# Nanobody edits against ribosomal protein eS24

A glutamate on a helix, with an alanine beside it and another a turn away, marks this site on small ribosomal subunit protein eS24 from a Candidatus Bathyarchaeota archaeon. The binder was a nanobody (VHH). Every structure and binding outcome here was computed, and nothing was measured.

Target sequence: MVEAKIVKEVENPLLKRREILFEVPHPRGHTPSVAEAREAVSALKNAPLEAVYVLSLRSMSGRQSSIGRAHVYLSPDYAKIEPEHVRIANLPPQEKKQRKEELKKRKMEMKAKAVGGKK

Starting nanobody: QVQLVESGGGLVQPGGRLRLSCAASGFTFSTNPMQWYRQSPGTERELVAAIGPSGWYTDYGDSVKGRFTISRDNAKTTVYLEMNSLKPEDTATYYCSAYYDGRTYWGRGTQVTVSS

Predicted starting complex, target first:
Amino acid sequence: MVEAKIVKEVENPLLKRREILFEVPHPRGHTPSVAEAREAVSALKNAPLEAVYVLSLRSMSGRQSSIGRAHVYLSPDYAKIEPEHVRIANLPPQEKKQRKEELKKRKMEMKAKAVGGKK
Amino acid sequence: QVQLVESGGGLVQPGGRLRLSCAASGFTFSTNPMQWYRQSPGTERELVAAIGPSGWYTDYGDSVKGRFTISRDNAKTTVYLEMNSLKPEDTATYYCSAYYDGRTYWGRGTQVTVSS
């Protein structure tokens, strides 16, 4: 049985965060989502979701677990330095879809302005 | 103001069961993990159980695995600890805990005594 655990943790005092390698089990046999892994790290580090971001998550072949990397900030305020694409990737599925559509529309508007203004 | 209020403690015989509750207020409960700790006189507080914001993820101290179950009701802003097969070594003051706005908050605790 694989329980969620912190495999390695490094403090980054300049960015006010801990940088974490973690392992999470596959509950009910499915690979956990980034959002699910985020909750596991939140619980393990006793940190609110807004202070936690999962950077990567990869399933381990032959093990019913996944390995991931996360940043755990001292507070949600410090977590604002996390790049926008990482912050969007950590949102619940419906919020993530909505934010991606907003970004897509913004890029299309910028592209249209560039083409129309250039002649 | 963050407030955490534990209840449900008491005196119980070995092998008995109790259910603890922690009513929480003053913060965004549904986005915060919750934890139960316990402390006996002369010892440091030890983690008993932890639960993620949605309740999907749970974790337990080695000495209570298989006997205790943590759960939460986000609509009632309450976290629970179901304690089964209680042992004398489970005798302690039980505290719920939340991390919010850069601080860890503690309740006042509820006493659990397991004695024949």

Numbering is sequential along each chain, rather than by an antibody scheme, and all edits were to the binder. At the start, its CDR2 met that glutamate, target E39, and covered target E36, A40, A43 and L44. CDR1 lay along target S42 to L49, and CDR3 touched target N46.

## Round 1: G52D

G52D underperformed the starting design in silico. The CDR2 glycine had grazed target E39 and A43, while the variant had no reliable pose. Aspartate probably brought unwelcome negative charge into a narrow space beside E39.

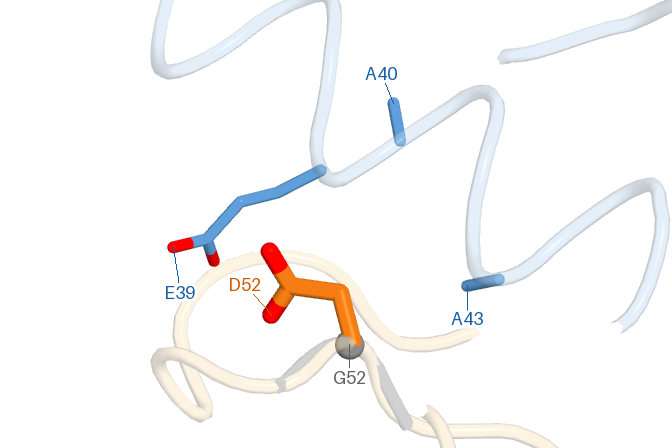
G52D overlaid on the earlier pose near target E39, A40 and A43, with the old side chain gray, the new one orange and target residues blue. In every panel, a dashed line is a polar contact in that particular model; some don't hold up in repeat predictions, and the text doesn't count them.

## Round 2: Y99H

Y99H left predicted binding about level and was not kept. In CDR3, histidine rested against target N46 as tyrosine had, although binder Q35 lost its packing there. Tyrosine itself seemed dispensable.

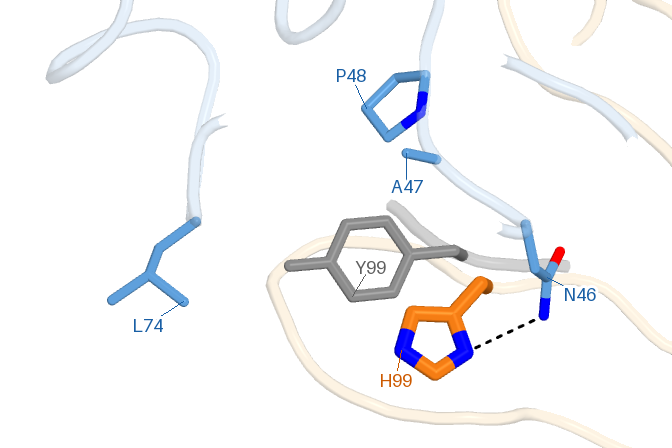
Y99H beside target N46, A47, P48 and L74.

## Round 3: T31I+P33Y

With T31I+P33Y, predicted binding was weaker. In CDR1, T31 had made a backbone-to-backbone hydrogen bond with target L49, and P33 had nestled against target S42, A43, N46 and A47. The variant could not be placed confidently. Tyrosine may have overfilled the proline's seat, but neither edit was tested alone.

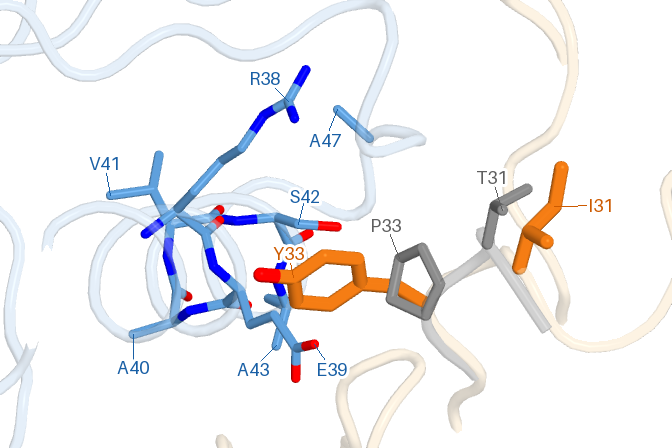
T31I+P33Y overlaid on the earlier pose near target E39, S42, A43 and A47.

## Round 4: W56R

W56R came out behind in the prediction. The CDR2 tryptophan had lain against target E36, and arginine gave no dependable pose. Opposite charge was apparently no substitute for a broad ring covering the glutamate.

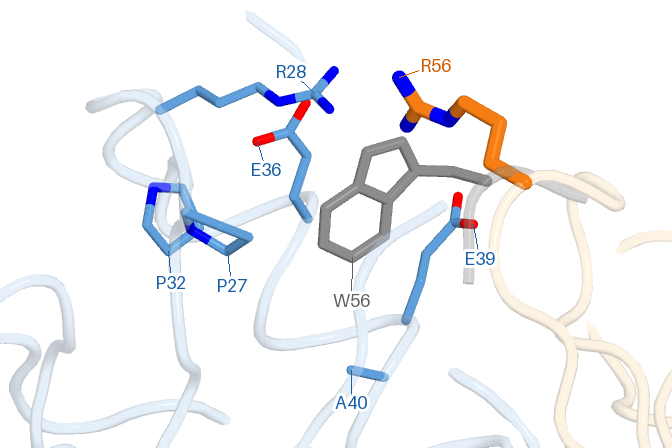
W56R near target P27, R28, E36 and E39.

## Round 5: P33I+W56F

P33I+W56F underperformed in silico, with an uncertain pose. Both positions stayed nonpolar, but isoleucine gave up proline's compact, rigid fit by target A43, and phenylalanine offered less ring surface to target E36. Either could have been responsible.

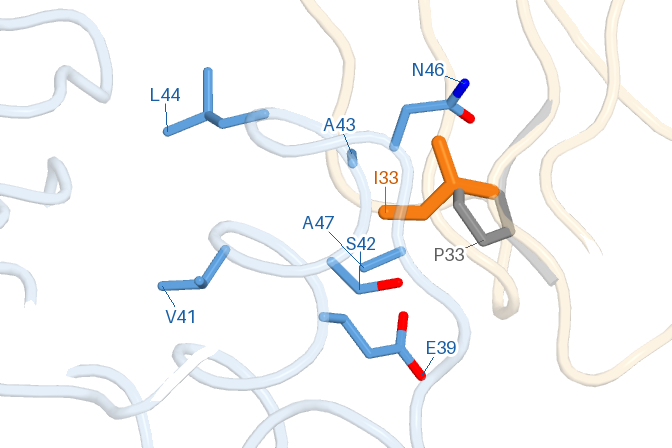
P33I overlaid on the earlier pose near target S42, A43, N46 and A47.

## Round 6: Y99R+G102M

Predicted binding was stronger with Y99R+G102M, which became the running best. Arginine only brushed target N46 and L74, loosening tyrosine's contact with N46. Methionine packed against target L74 and S75, where glycine had scarcely reached L74. This added CDR3 coverage plausibly helped, though the two contributions were not separated.

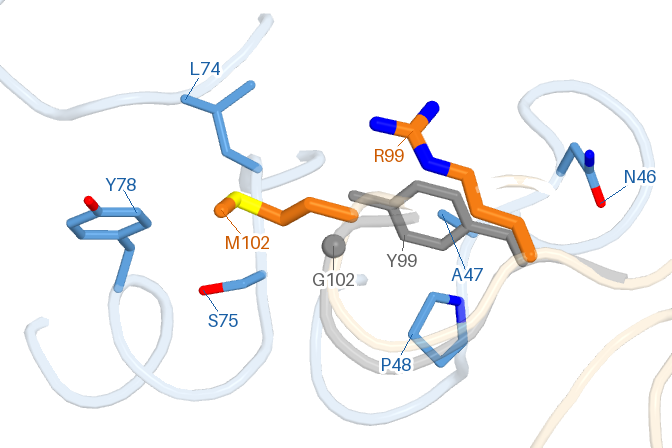
Y99R+G102M near target N46, L74, S75 and Y78.

## Round 7: S54D

S54D fell far behind the running best in the prediction. In CDR2, S54 had hydrogen-bonded to target E39 through both backbone and side chain; the variant had no trustworthy pose. Aspartate likely replaced a donor hydroxyl with a charge that repelled E39.

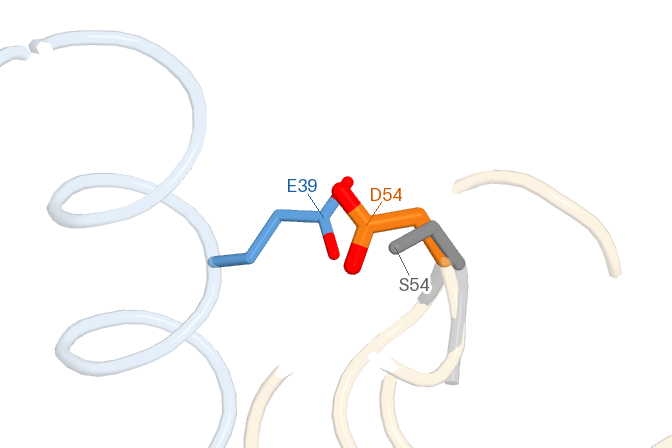
S54D overlaid on the earlier pose beside target E39.

## Round 8: P33A+P53A

For P33A+P53A, predicted binding was much weaker. P33 had sat against target S42, A43, N46 and A47, and CDR2's P53 against target E39, S42 and L49. No clear pose remained. Losing both rings probably cost packing and loop rigidity, in unknown shares.

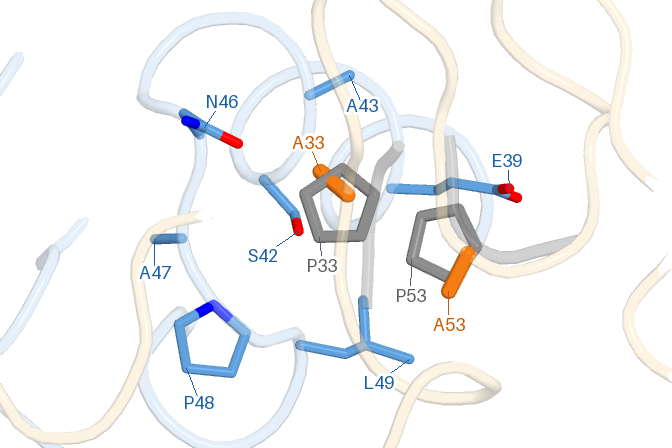
P33A+P53A near target E39, S42, A43, N46 and L49.

## Round 9: N32D+G55S

N32D+G55S underperformed badly in silico. CDR1's N32 had packed against target P48, and CDR2's G55 had skimmed target E39; the variant's placement was unresolved. Added acid may have suited this acidic face poorly, or the CDR2 turn may have needed glycine's flexibility.

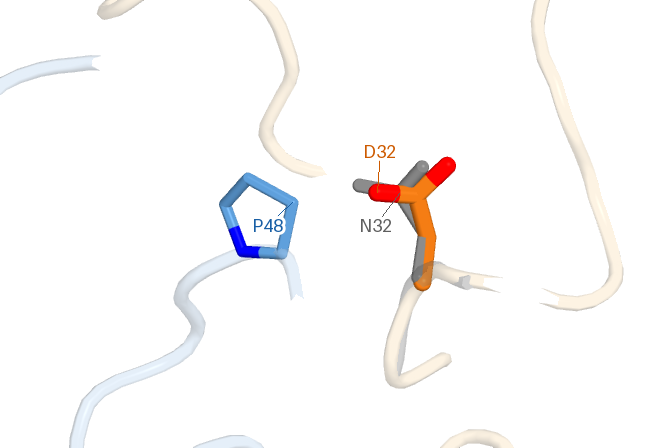
N32D overlaid on the earlier pose beside target P48.

## Round 10: T31S+P53W

T31S+P53W came out behind in the prediction. Serine kept threonine's hydrogen bonds to target L49 and E50, but packed against L49 instead of E50. Tryptophan retained target E39 and L49 and lost S42. Binder W53, G55 and W56 gained backbone hydrogen bonds to E39, while binder Q35 lost packing on target N46. These contacts did not clearly explain the decline.

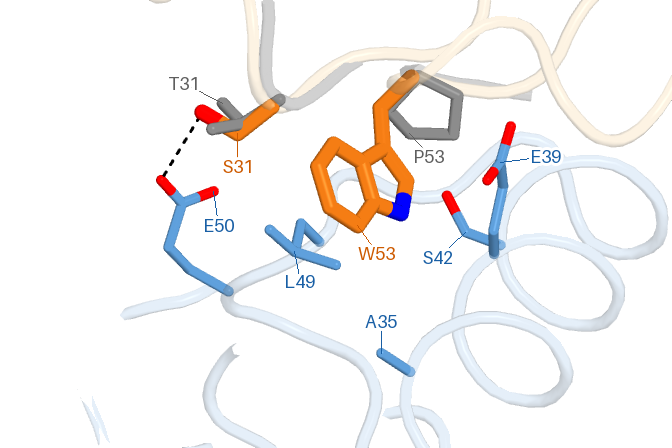
T31S+P53W near target E39, S42, L49 and E50.

## Round 11: A50Q

A50Q outperformed the running best in silico and replaced it. The CDR2 alanine had made no lasting target contact, whereas glutamine reached target A43. The longer, neutral side chain probably filled a gap over this small residue.

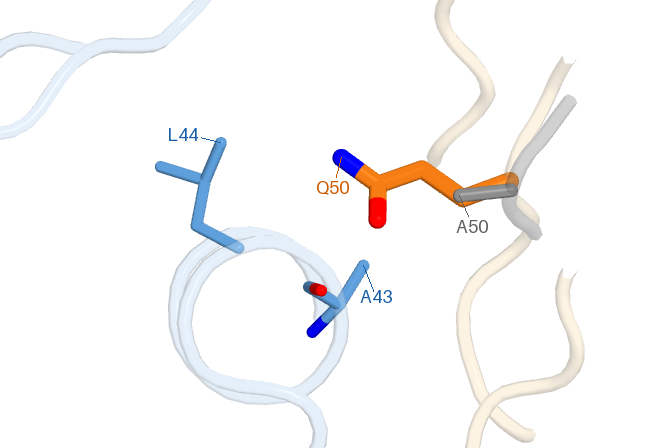
A50Q beside target A43 and L44.

## Round 12: G52A+Y57F

G52A+Y57F came out ahead in the prediction, and both edits were carried forward. Alanine packed against target E39, which glycine had only grazed. Also in CDR2, phenylalanine kept tyrosine's contacts with target A4, A40 and A43 and added L44. Both suggested a snugger nonpolar fit, but neither could be credited alone.

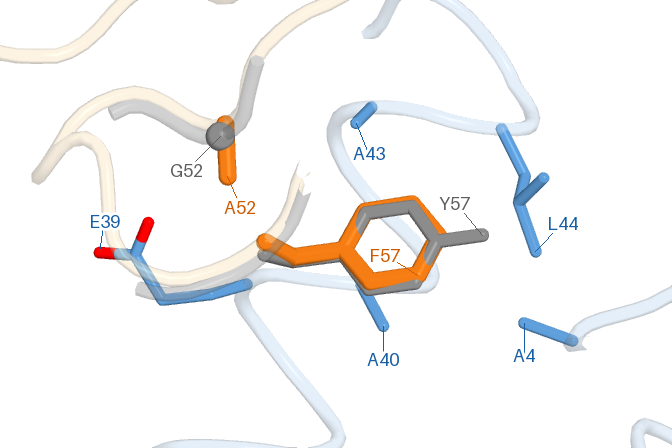
G52A+Y57F near target A4, E39, A40, A43 and L44.

## Round 13: Q35E

Q35E made predicted binding far weaker. The CDR1 glutamine had packed against target N46 and hydrogen-bonded to it, while glutamate yielded no credible pose. Despite its similar shape, it lacked the amide donor and probably placed an unpaired charge in the interface.

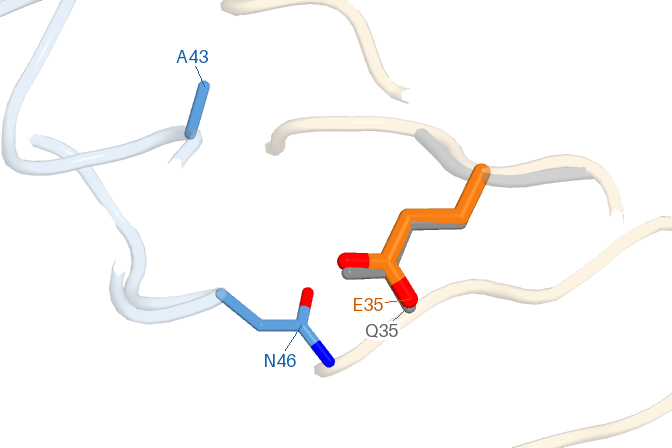
Q35E overlaid on the earlier pose near target A43 and N46.

## Round 14: D59N

D59N outperformed in silico and became the running best. Both CDR2 side chains made only glancing contact with target L44, but binder Q50 gained a hydrogen bond to the backbone of target A43. The benefit may have come from that bond or from shedding a negative charge that had lain near target E3 in the starting design.

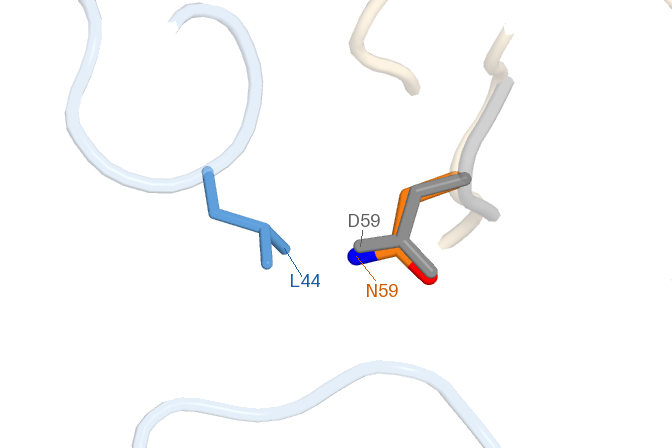
D59N beside target L44.

## Round 15: I51F

I51F landed far behind in the prediction, without a convincing pose. The isoleucine had hardly touched target A43, so direct contacts explained little. The larger ring may have disturbed the packing that supports CDR2.

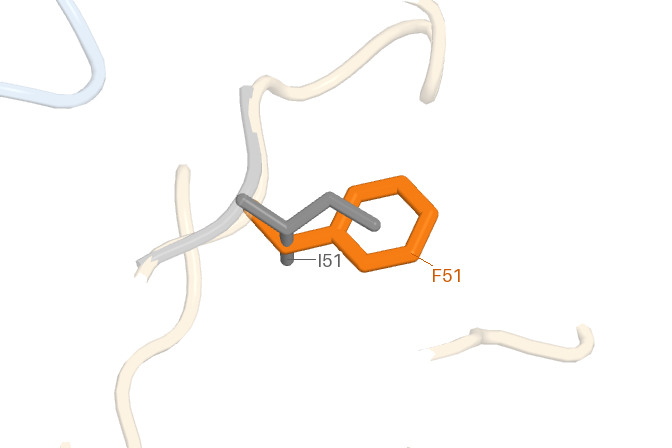
I51F, with no target residue close enough to be drawn.

## Round 16: A52V

Predicted binding was much weaker with A52V. Valine still packed against target E39, as alanine had, but the pose shifted. Binder T31 lost its backbone bond to target L49 and its packing on E50, and binder N32 left target P48. Binder W56 picked up target V24 and P27, and binder Q50 packed against target A43. The branched side chain seemed too bulky here, levering CDR1 out of place.

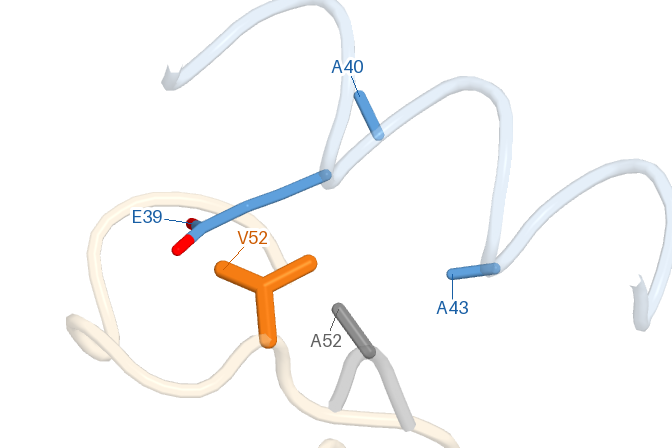
A52V near target E39, A40 and A43.

## Round 17: I51F+S54I

I51F+S54I underperformed heavily in silico and had no settled pose. I51 had only brushed target A43, while isoleucine at 54 removed the hydroxyl that bonded to target E39. Because I51F alone had already caused a large predicted drop, the cost of S54I remained unknown.

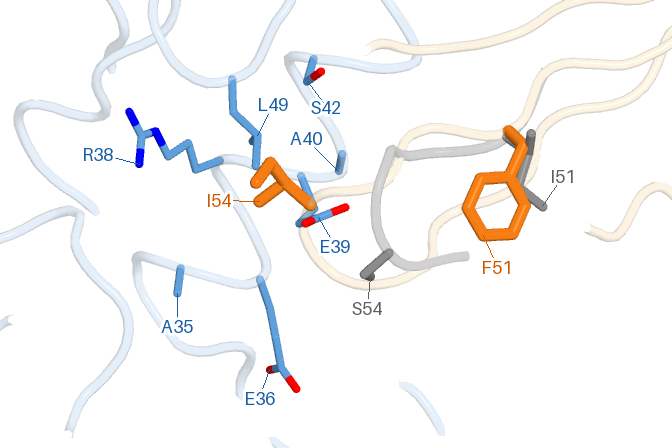
I51F+S54I overlaid on the earlier pose near target E36, E39 and S42.

## The overall best design

The round 14 design was the best overall, carrying A50Q+G52A+Y57F+D59N+Y99R+G102M. It came out far ahead of the start in the prediction, with a confidently modelled interface.

Final nanobody: QVQLVESGGGLVQPGGRLRLSCAASGFTFSTNPMQWYRQSPGTERELVAQIAPSGWFTNYGDSVKGRFTISRDNAKTTVYLEMNSLKPEDTATYYCSARYDMRTYWGRGTQVTVSS

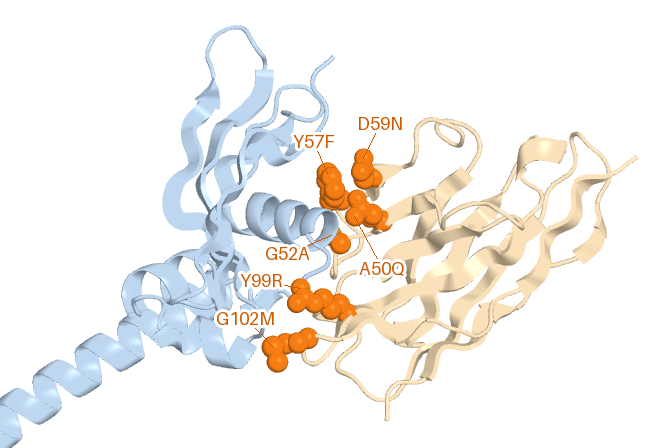
The final complex, with the target pale blue, the binder pale orange and side chains that differ from the start as orange spheres.

## What this target wants

The predictions favored neutral hydrogen-bond donors and close packing along the target helix. Around target E39, that meant serine at binder 54, proline at 53 and nothing larger than alanine at 52, with W56 covering target E36. Binder F57 suited the nonpolar patch of target A4, A40, A43 and L44. Glutamines at binder 35 and 50 bonded to target N46 and the A43 backbone, respectively, and neutral asparagine was preferred to aspartate at 59.

In CDR1, the favored design kept P33 against the helix, N32 on target P48, and T31 bonded to target L49 and E50. At the edges, binder M102 covered target L74 and S75, and framework K65 formed a salt bridge with target E3, though K65 was never varied.

The predictions argued most consistently against added acid: every variant introducing one, at binder 32, 35, 52 or 54, fell behind. They also disfavored extra bulk at 51, valine at 52, and every tested variant that replaced W56 or either interface proline, although the prolines were changed only alongside another edit.